Sixteen-Position Questions: An Antibody Fv and a Phage Protein, One Substitution at a Time

The target is a phage protein, from viruses, with this sequence: MQVIKIEYEVTDHKLGGNYHFTEIAANVDAAVAYLEKNFTGLVDVTTDTVDYSDNPPVRVYHHTKERVDEDGDWDYPRETKIELYFEEVIE
The binder is an antibody Fv, its heavy chain marked H: and its light chain L:, each numbered straight along its own sequence, and it starts as: VH: EVKLLESGPGLVQPSQTLSLTCTVSGFPSKLYADSWVRQPPGKGLEWIAAIYFNGITEYNSALKSRLSINRDTSKSQVFLKMNSLQTEDTAIYFCTRVNLEADISYWGPGTMVTVSS VL: DIQMTQSPPSLSASLGDKVTITCQASQDIYKDLAWYQQKPGKAPRQLIRYASSSNLGTPSRFSGSGSGRDFSFSISNVASEDIASYYCLQDLHLYTFGAGTKLEIK

Structure prediction before any mutation:
Amino acid sequence: MQVIKIEYEVTDHKLGGNYHFTEIAANVDAAVAYLEKNFTGLVDVTTDTVDYSDNPPVRVYHHTKERVDEDGDWDYPRETKIELYFEEVIE
Amino acid sequence: EVKLLESGPGLVQPSQTLSLTCTVSGFPSKLYADSWVRQPPGKGLEWIAAIYFNGITEYNSALKSRLSINRDTSKSQVFLKMNSLQTEDTAIYFCTRVNLEADISYWGPGTMVTVSS
Amino acid sequence: DIQMTQSPPSLSASLGDKVTITCQASQDIYKDLAWYQQKPGKAPRQLIRYASSSNLGTPSRFSGSGSGRDFSFSISNVASEDIASYYCLQDLHLYTFGAGTKLEIK
Repeated sequence: MQVIKIEYEVTDHKLGGNYHFTEIAANVDAAVAYLEKNFTGLVDVTTDTVDYSDNPPVRVYHHTKERVDEDGDWDYPRETKIELYFEEVIE
Repeated sequence: EVKLLESGPGLVQPSQTLSLTCTVSGFPSKLYADSWVRQPPGKGLEWIAAIYFNGITEYNSALKSRLSINRDTSKSQVFLKMNSLQTEDTAIYFCTRVNLEADISYWGPGTMVTVSS
Repeated sequence: DIQMTQSPPSLSASLGDKVTITCQASQDIYKDLAWYQQKPGKAPRQLIRYASSSNLGTPSRFSGSGSGRDFSFSISNVASEDIASYYCLQDLHLYTFGAGTKLEIK
């Protein structure tokens, strides 16, 4: 049985670095609908991504959220990379 | 989908400590923060605290010295503690969920807290 | 901290009118602003996010615009079900709600 693995890589200086996070969706359409509900301004970079692995991602998205520090000055943005993979579920 | 449900004491006396619980159900593996927003009767909304997925907390600057937000991930619960209650702390307290865009996207029905002698 | 100045505090409109509510931020918040509707006795509901992006299920007569410090929320063709209070929220740094606008239908 084939499902979609959603892999997140979140880089956030304010929250202390890099975080990896995984969710499962029934299919590509379900994954996309879920992402659109939880993000505004996702940039689809699938066609800009070259992946030579045996299981390249079906979709690749980037998201950037600007941040400011306690004084209101520019701070490193939160950056999220999202990759969708087909995943086989064992029996 | 995410569902949030607040519970609390209802009536408390001035100078006491408020303890609120939010029970979160639905997609427990989501990468989000949970927060609290309050609304005095007939008045506007005021954000008060957030706790991020990694345990980092943020507080409304005016209330920070009286607040503590905590999480028990095994029970899918978020807690708010507010010390030194005053009558001005009378409000409906809403539990909320914050998405990765830092957007408050889900709300519980709220629980009324009255601070009165 | 970021201050949000919302006006007007209240509005009275006739059915079919267009109304506009504004929020001004104390500093540049880019497009990190959302609009919420709260009907009496209910939790708020987000209608608009990222200044102008409609949530799924938001009627098309609701719209948002602006960037930087000045933001507007409009209801075209006001209907009786639009009786509510409306709030902006900045989410660039911490969270700050505007003071709210109560909409009544005369």
Everything that follows, structures and binding changes alike, is what a computer model predicts, not something anyone has observed.

Let us take the starting design as the parent and turn to the third CDR of its light chain. What is the expected effect of L:L92H on binding? It is expected to diminish binding, and by a wide margin. In the parent, L:L92 lies against the target's E66, R67 and V68. With histidine there, the model finds no placement it trusts, so we have no new contacts to read. Perhaps the ring is simply an awkward shape for the space that leucine fills. The parent stays.

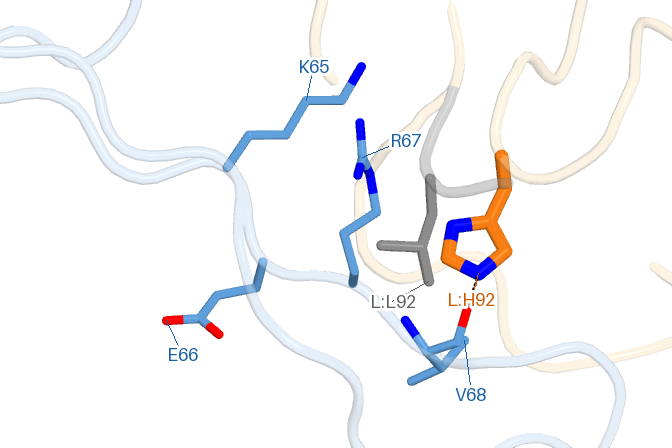
Close-up of L:L92H, with the old side chain in gray, the new one in orange and the target's K65, E66, R67 and V68 in blue. Throughout, dashed lines are the polar contacts of just the one model drawn; the text counts only contacts that most of the models share.

Now the first light-chain CDR, where L:Y30 rests on the target's E66. If the binder carried L:Y30W, would its binding get stronger? No, the prediction is that it would weaken instead, and severely. Both side chains are aromatic, but tryptophan is the larger, and the model cannot settle on a pose for it. Extra bulk is a plausible cause, though without a reliable pose it remains a guess. We keep the parent as it was.

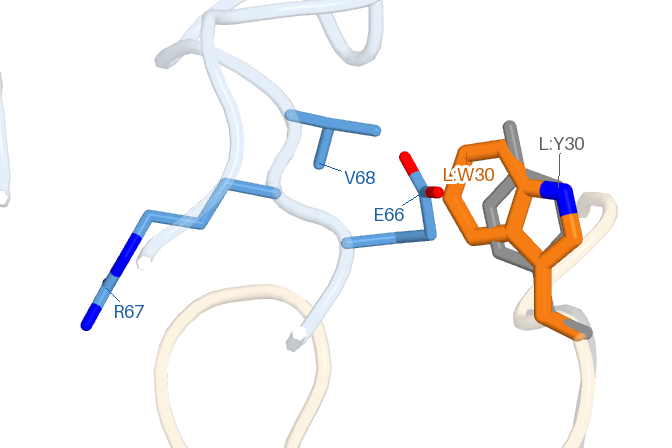
Close-up of L:Y30W, the variant laid onto the parent's pose, with the target's E66, R67 and V68.

Across to the heavy chain and its second CDR: how does H:F53Y alter the interaction between the binder and the target? The interaction is predicted to be greatly diminished. H:F53 nestles against the target's L15 and Y19. Tyrosine keeps the ring and adds one hydroxyl, yet the model no longer offers a dependable pose. It may be that a polar group is unwelcome beside a greasy residue such as L15. This substitution is not carried forward.

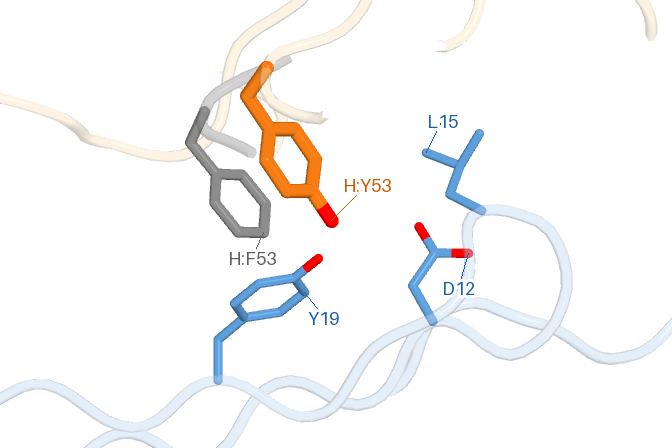
Close-up of H:F53Y, with the target's D12, L15 and Y19.

One residue earlier sits H:Y52, which also leans on the target's L15. What should we expect of H:Y52M? A large loss of binding is predicted. Methionine is greasy enough to sit beside a leucine, but it brings neither tyrosine's ring nor its hydroxyl. Which of the two is missed, this variant cannot say, and the model gives no trustworthy pose to help us. The parent is unchanged.

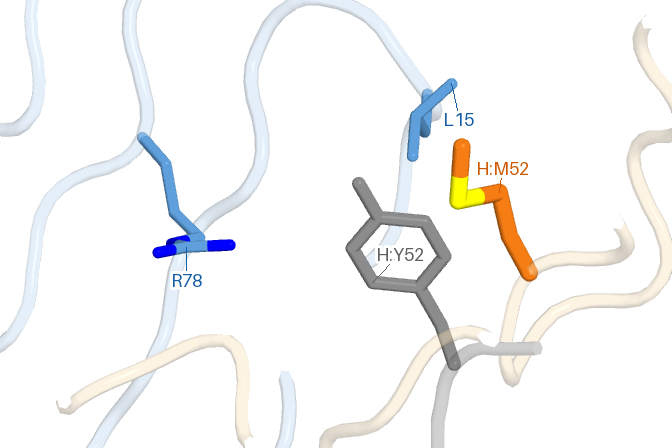
Close-up of H:Y52M, with the target's L15 and R78.

Further along the same CDR, H:E58 forms a salt bridge with the target's K14. Would binding get stronger with H:E58L? No, it is predicted to become much weaker. Leucine carries no charge, so it cannot pair with the lysine, and that is the likeliest reason for the drop. The replacement pose is too uncertain to show what else might change. Glutamate therefore stays in the parent.

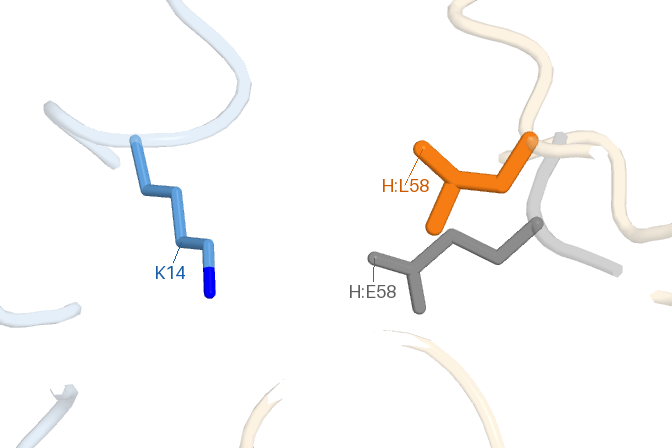
Close-up of H:E58L, with the target's K14.

Back to light-chain position 92, still leucine in the parent. What does L:L92F do to the interaction? It is predicted to be diminished, plainly though not drastically. Phenylalanine is as greasy as leucine, so a loss of greasiness is hard to blame. A bulky, flat ring that fits poorly against E66, R67 and V68 of the target is a better guess, but again the model commits to no pose. The parent keeps its leucine.

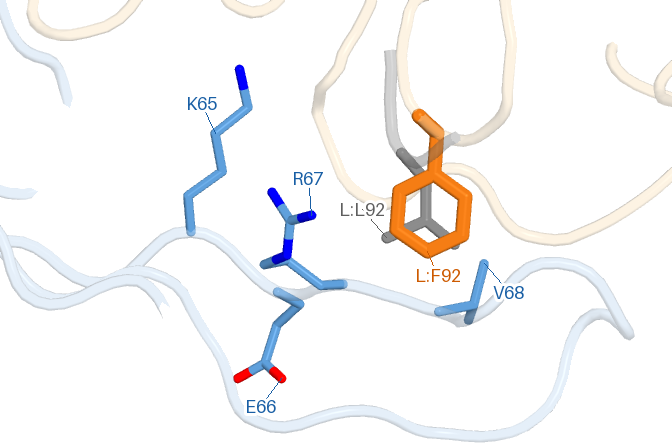
Close-up of L:L92F, with the target's K65, E66, R67 and V68.

In the second heavy-chain CDR, H:I56 touches the target's L15. What is the expected effect of H:I56K? Essentially none. The lysine side chain gives up L15 and hydrogen-bonds to the backbone of K14 instead. Elsewhere, H:A102 gains a backbone hydrogen bond and packing with N38, and H:D103 gains a salt bridge with K65. Against that, H:L100 loses its packing on Y8 and F39, and the side chain of H:E101 loses its hydrogen bond to the backbone of T40. Gains and losses may roughly cancel. With no clear advantage, the substitution is left out of the parent.

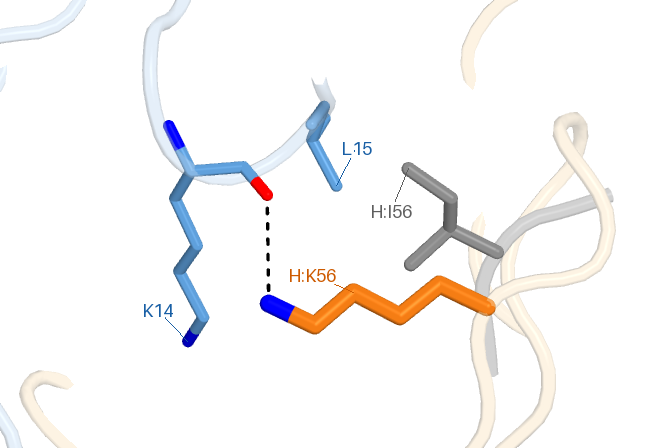
Close-up of H:I56K, with the target's K14 and L15.

Suppose light-chain position 92 becomes small and polar. Would L:L92N make binding stronger? Yes, it is predicted to get stronger. Leucine's packing on E66, R67 and V68 gives way to hydrogen bonds from the asparagine side chain to the backbone of the target's E66 and V68. The whole pose shifts too: H:K30 gains a salt bridge with E23, H:E101 a backbone-to-backbone hydrogen bond with T40, and H:A102 packing on N38. H:L100 loses its packing on Y8 and F39, and H:E101 its side-chain hydrogen bond to T40's backbone. A compact side chain able to hydrogen-bond probably suits this spot, though the shift may share the credit. This variant becomes the parent.

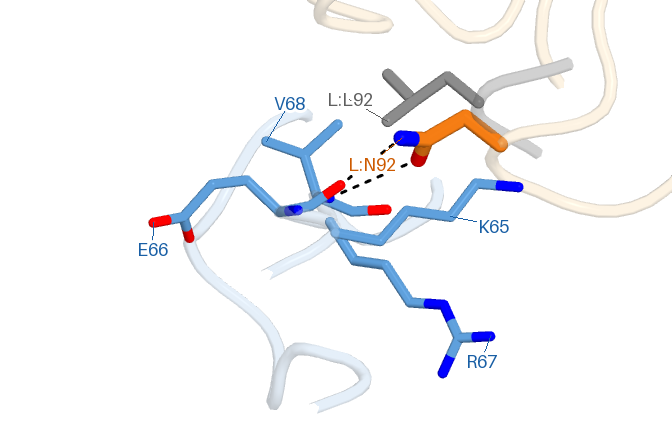
Close-up of L:L92N, with the target's K65, E66, R67 and V68.

With that new parent, we return to H:I56. How does H:I56V alter the interaction? It is predicted to leave it about where it was. Valine is slightly shorter than isoleucine, and its contact with the target's L15 is no longer steady. That the loss costs so little suggests this contact contributes only modestly. Isoleucine remains in the parent.

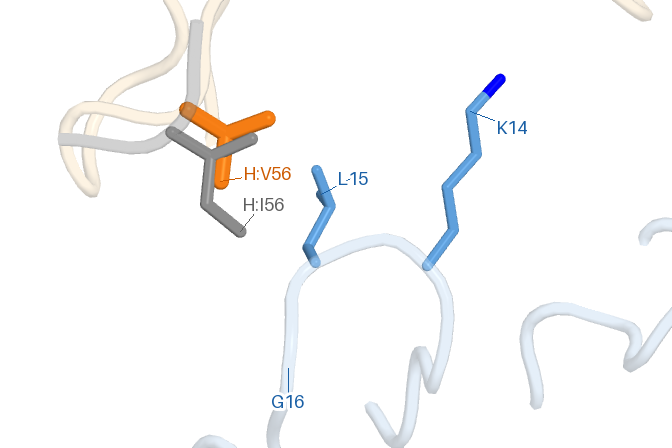
Close-up of H:I56V, with the target's K14, L15 and G16.

What of a residue that does not meet the target at all? H:S29, in the first heavy-chain CDR, has no steady contact with it. What is the expected effect of H:S29P? It is expected to enhance binding. The proline does not reach the target either; the one recorded gain is far along the chain, where H:D103 hydrogen-bonds to T40. Proline restricts the backbone, so it may help hold the loop in a useful shape, but the contacts do not prove it. The substitution joins L:N92 in the parent.

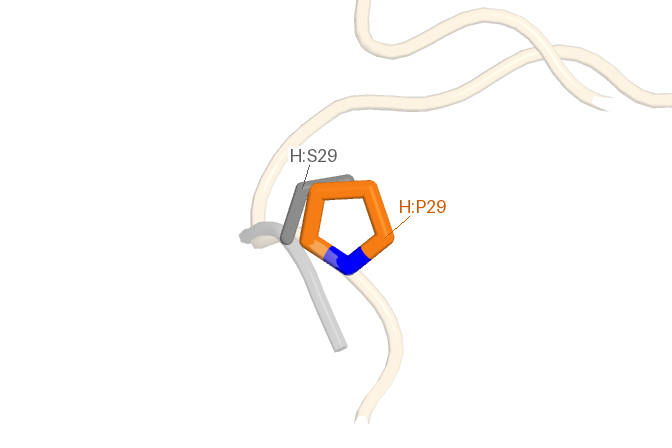
Close-up of H:S29P, where no target residue lies close enough to be drawn.

If proline is tolerable at 29, what about its neighbor? Would H:K30P strengthen binding? No, it is predicted to weaken it. In the parent, H:K30 packs on the target's F21 and forms a salt bridge with E23. Proline still touches F21 but has no charge to offer E23, which is the simplest explanation. H:E101 picks up a hydrogen bond to T80, while the backbone hydrogen bonds of H:E101 to T40 and H:A102 to N38 disappear, as does the packing of L:Y50 on H63. The lysine is retained.

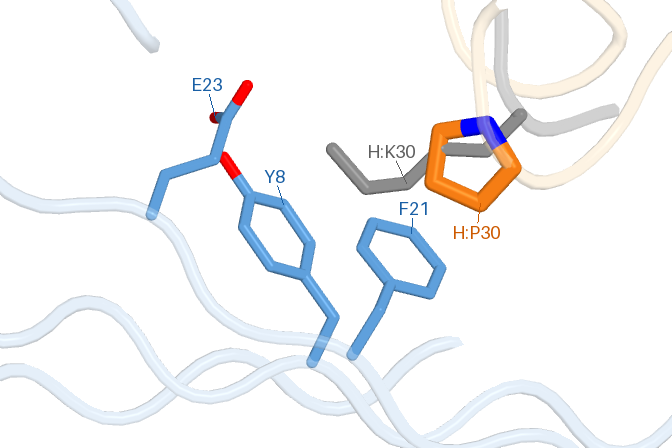
Close-up of H:K30P, with the target's Y8, F21 and E23.

Recall H:Y52 beside the target's L15. What does the gentler H:Y52F do to the interaction? It is predicted to be strongly diminished. The ring survives and only the hydroxyl goes, so a ring alone seems not to be enough here. Yet the parent shows no hydrogen bond from this tyrosine to the target, so the listed contacts do not explain the damage, and no confident pose fills the gap. Tyrosine stays.

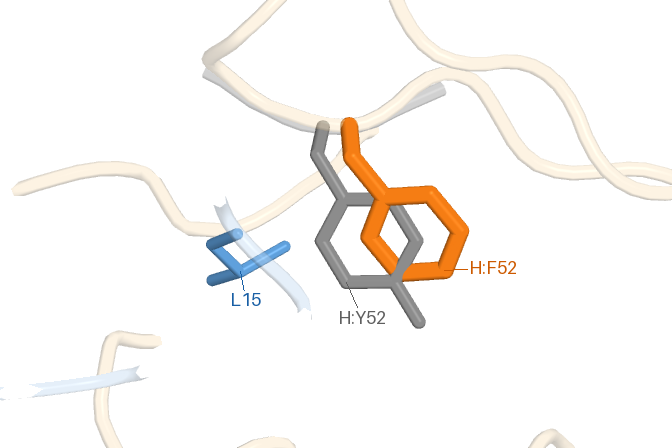
Close-up of H:Y52F, the variant laid onto the parent's pose, with the target's L15.

Light-chain 92 is now asparagine, hydrogen-bonded to the backbone of the target's E66 and V68. What should we expect of L:N92Y? Binding is expected to drop sharply. Tyrosine can also hydrogen-bond, but it is far larger, and size is the likelier obstacle. The model gives no firm pose by which to check. The parent holds on to asparagine.

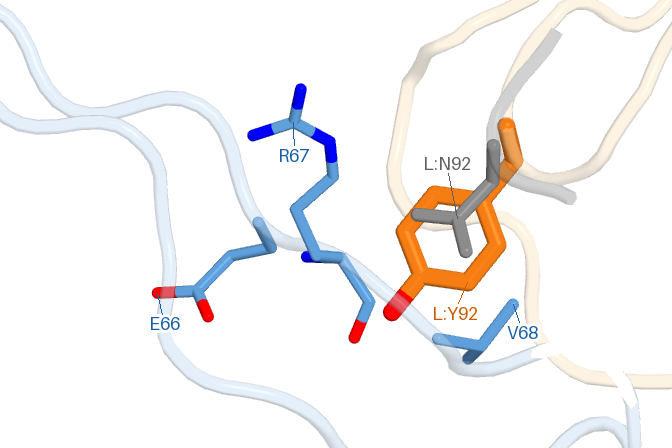
Close-up of L:N92Y, with the target's E66, R67 and V68.

In the first light-chain CDR, L:Q27 packs on the target's V68. If the binder carried L:Q27H, would binding get stronger? Yes, a stronger interaction is predicted. The histidine packs on G72 rather than V68. Nearby, L:D1 gains a backbone-to-backbone hydrogen bond with E70, L:N92 packs on R67, and L:H93 packs on D69. The histidine ring may favor a closer fit along this loop, though the contacts cannot show which change matters most. The parent now carries H:P29, L:N92 and L:H27.

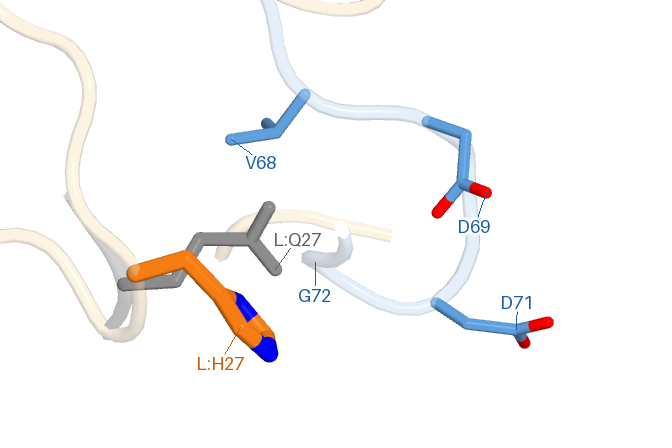
Close-up of L:Q27H, with the target's V68, D69, D71 and G72.

L:D32, in the same CDR, packs on the target's K65 and forms a salt bridge with it. How does L:D32Y alter the interaction? It is predicted to be severely diminished. Tyrosine still packs on K65, but the charge pairing is gone, probably the main cost. The backbone of L:D91 gains a hydrogen bond to K65, while L:Y30 loses its packing on R67, and L:Y50 loses both its packing on G41 and its hydrogen bond to H63. Aspartate stays.

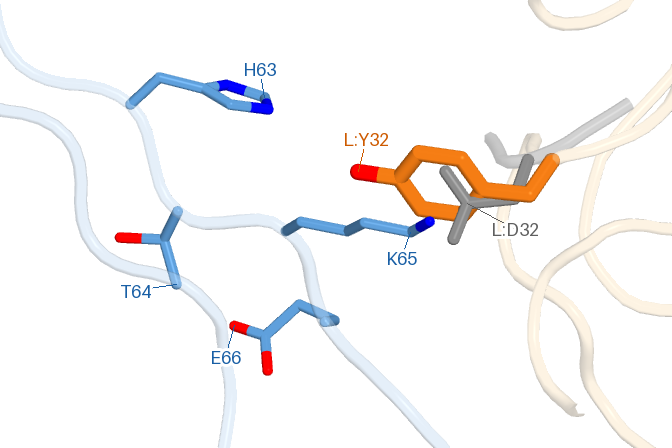
Close-up of L:D32Y, with the target's H63, T64, K65 and E66.

One more question about position 92: what is the expected effect of L:N92K? It is expected to diminish binding greatly. Curiously, the lysine packs on E66, R67 and V68 and keeps the hydrogen bond to E66's backbone, losing only the one to V68's. L:D91 and L:H93 even gain hydrogen bonds to the backbone region of K65 and V68. Lost are the packing of H:F53 on L15 and of L:Y30 on E66, and the backbone hydrogen bond between H:A102 and N38. A long, positive side chain beside the target's R67 and K65 is a likely burden. More local contact, then, need not mean better predicted binding. The parent is left as it was.

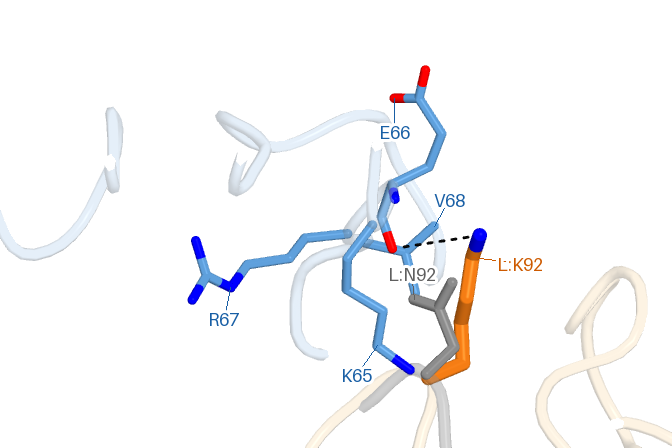
Close-up of L:N92K, with the target's K65, E66, R67 and V68.

The best design overall is therefore the parent carrying H:S29P/L:L92N/L:Q27H. It is predicted to bind far better than the starting design, with moderate confidence in its interface, and its sequence is: VH: EVKLLESGPGLVQPSQTLSLTCTVSGFPPKLYADSWVRQPPGKGLEWIAAIYFNGITEYNSALKSRLSINRDTSKSQVFLKMNSLQTEDTAIYFCTRVNLEADISYWGPGTMVTVSS VL: DIQMTQSPPSLSASLGDKVTITCQASHDIYKDLAWYQQKPGKAPRQLIRYASSSNLGTPSRFSGSGSGRDFSFSISNVASEDIASYYCLQDNHLYTFGAGTKLEIK

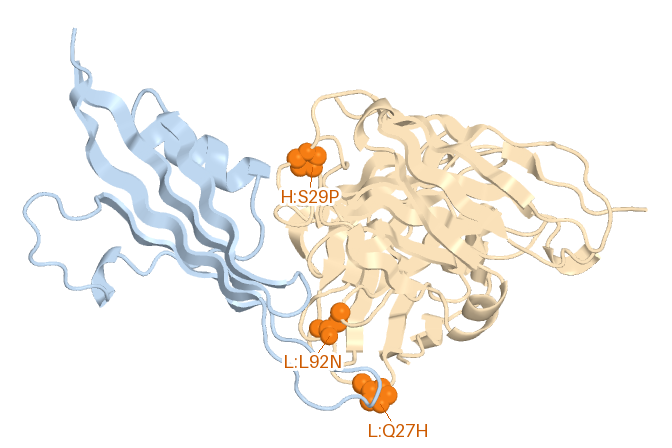
The whole final complex, target in pale blue and binder in pale orange, with the side chains that differ from the start shown as orange spheres.

What, then, does this target want from a binder? The predictions favor opposite charges facing its charged residues: an acid at L:32 for K65, and a lysine at H:30 for E23. An acid at H:58 was also favored, opposite K14, but it was tested only in the starting design, and that salt bridge is not among the final contacts. Around L15, they favor keeping tyrosine at H:52, for reasons the contacts leave open, and phenylalanine at H:53, while H:56 is forgiving.

At L:92, facing E66, R67 and V68, they favor a small, neutral side chain that can hydrogen-bond to the target's backbone; aromatic rings and lysine all fared worse there. Tyrosine at L:30 is preferred to tryptophan, and histidine at L:27 to glutamine. Proline is favored at H:29, where nothing touches the target, but not at H:30, where it costs a salt bridge. The third heavy-chain CDR supplies contacts with N38, T40 and K65, but no substitution tested it directly, so its needs remain unknown. What the predictions advise against is adding bulk in tight places, removing a paired charge, or judging a substitution by its number of contacts alone.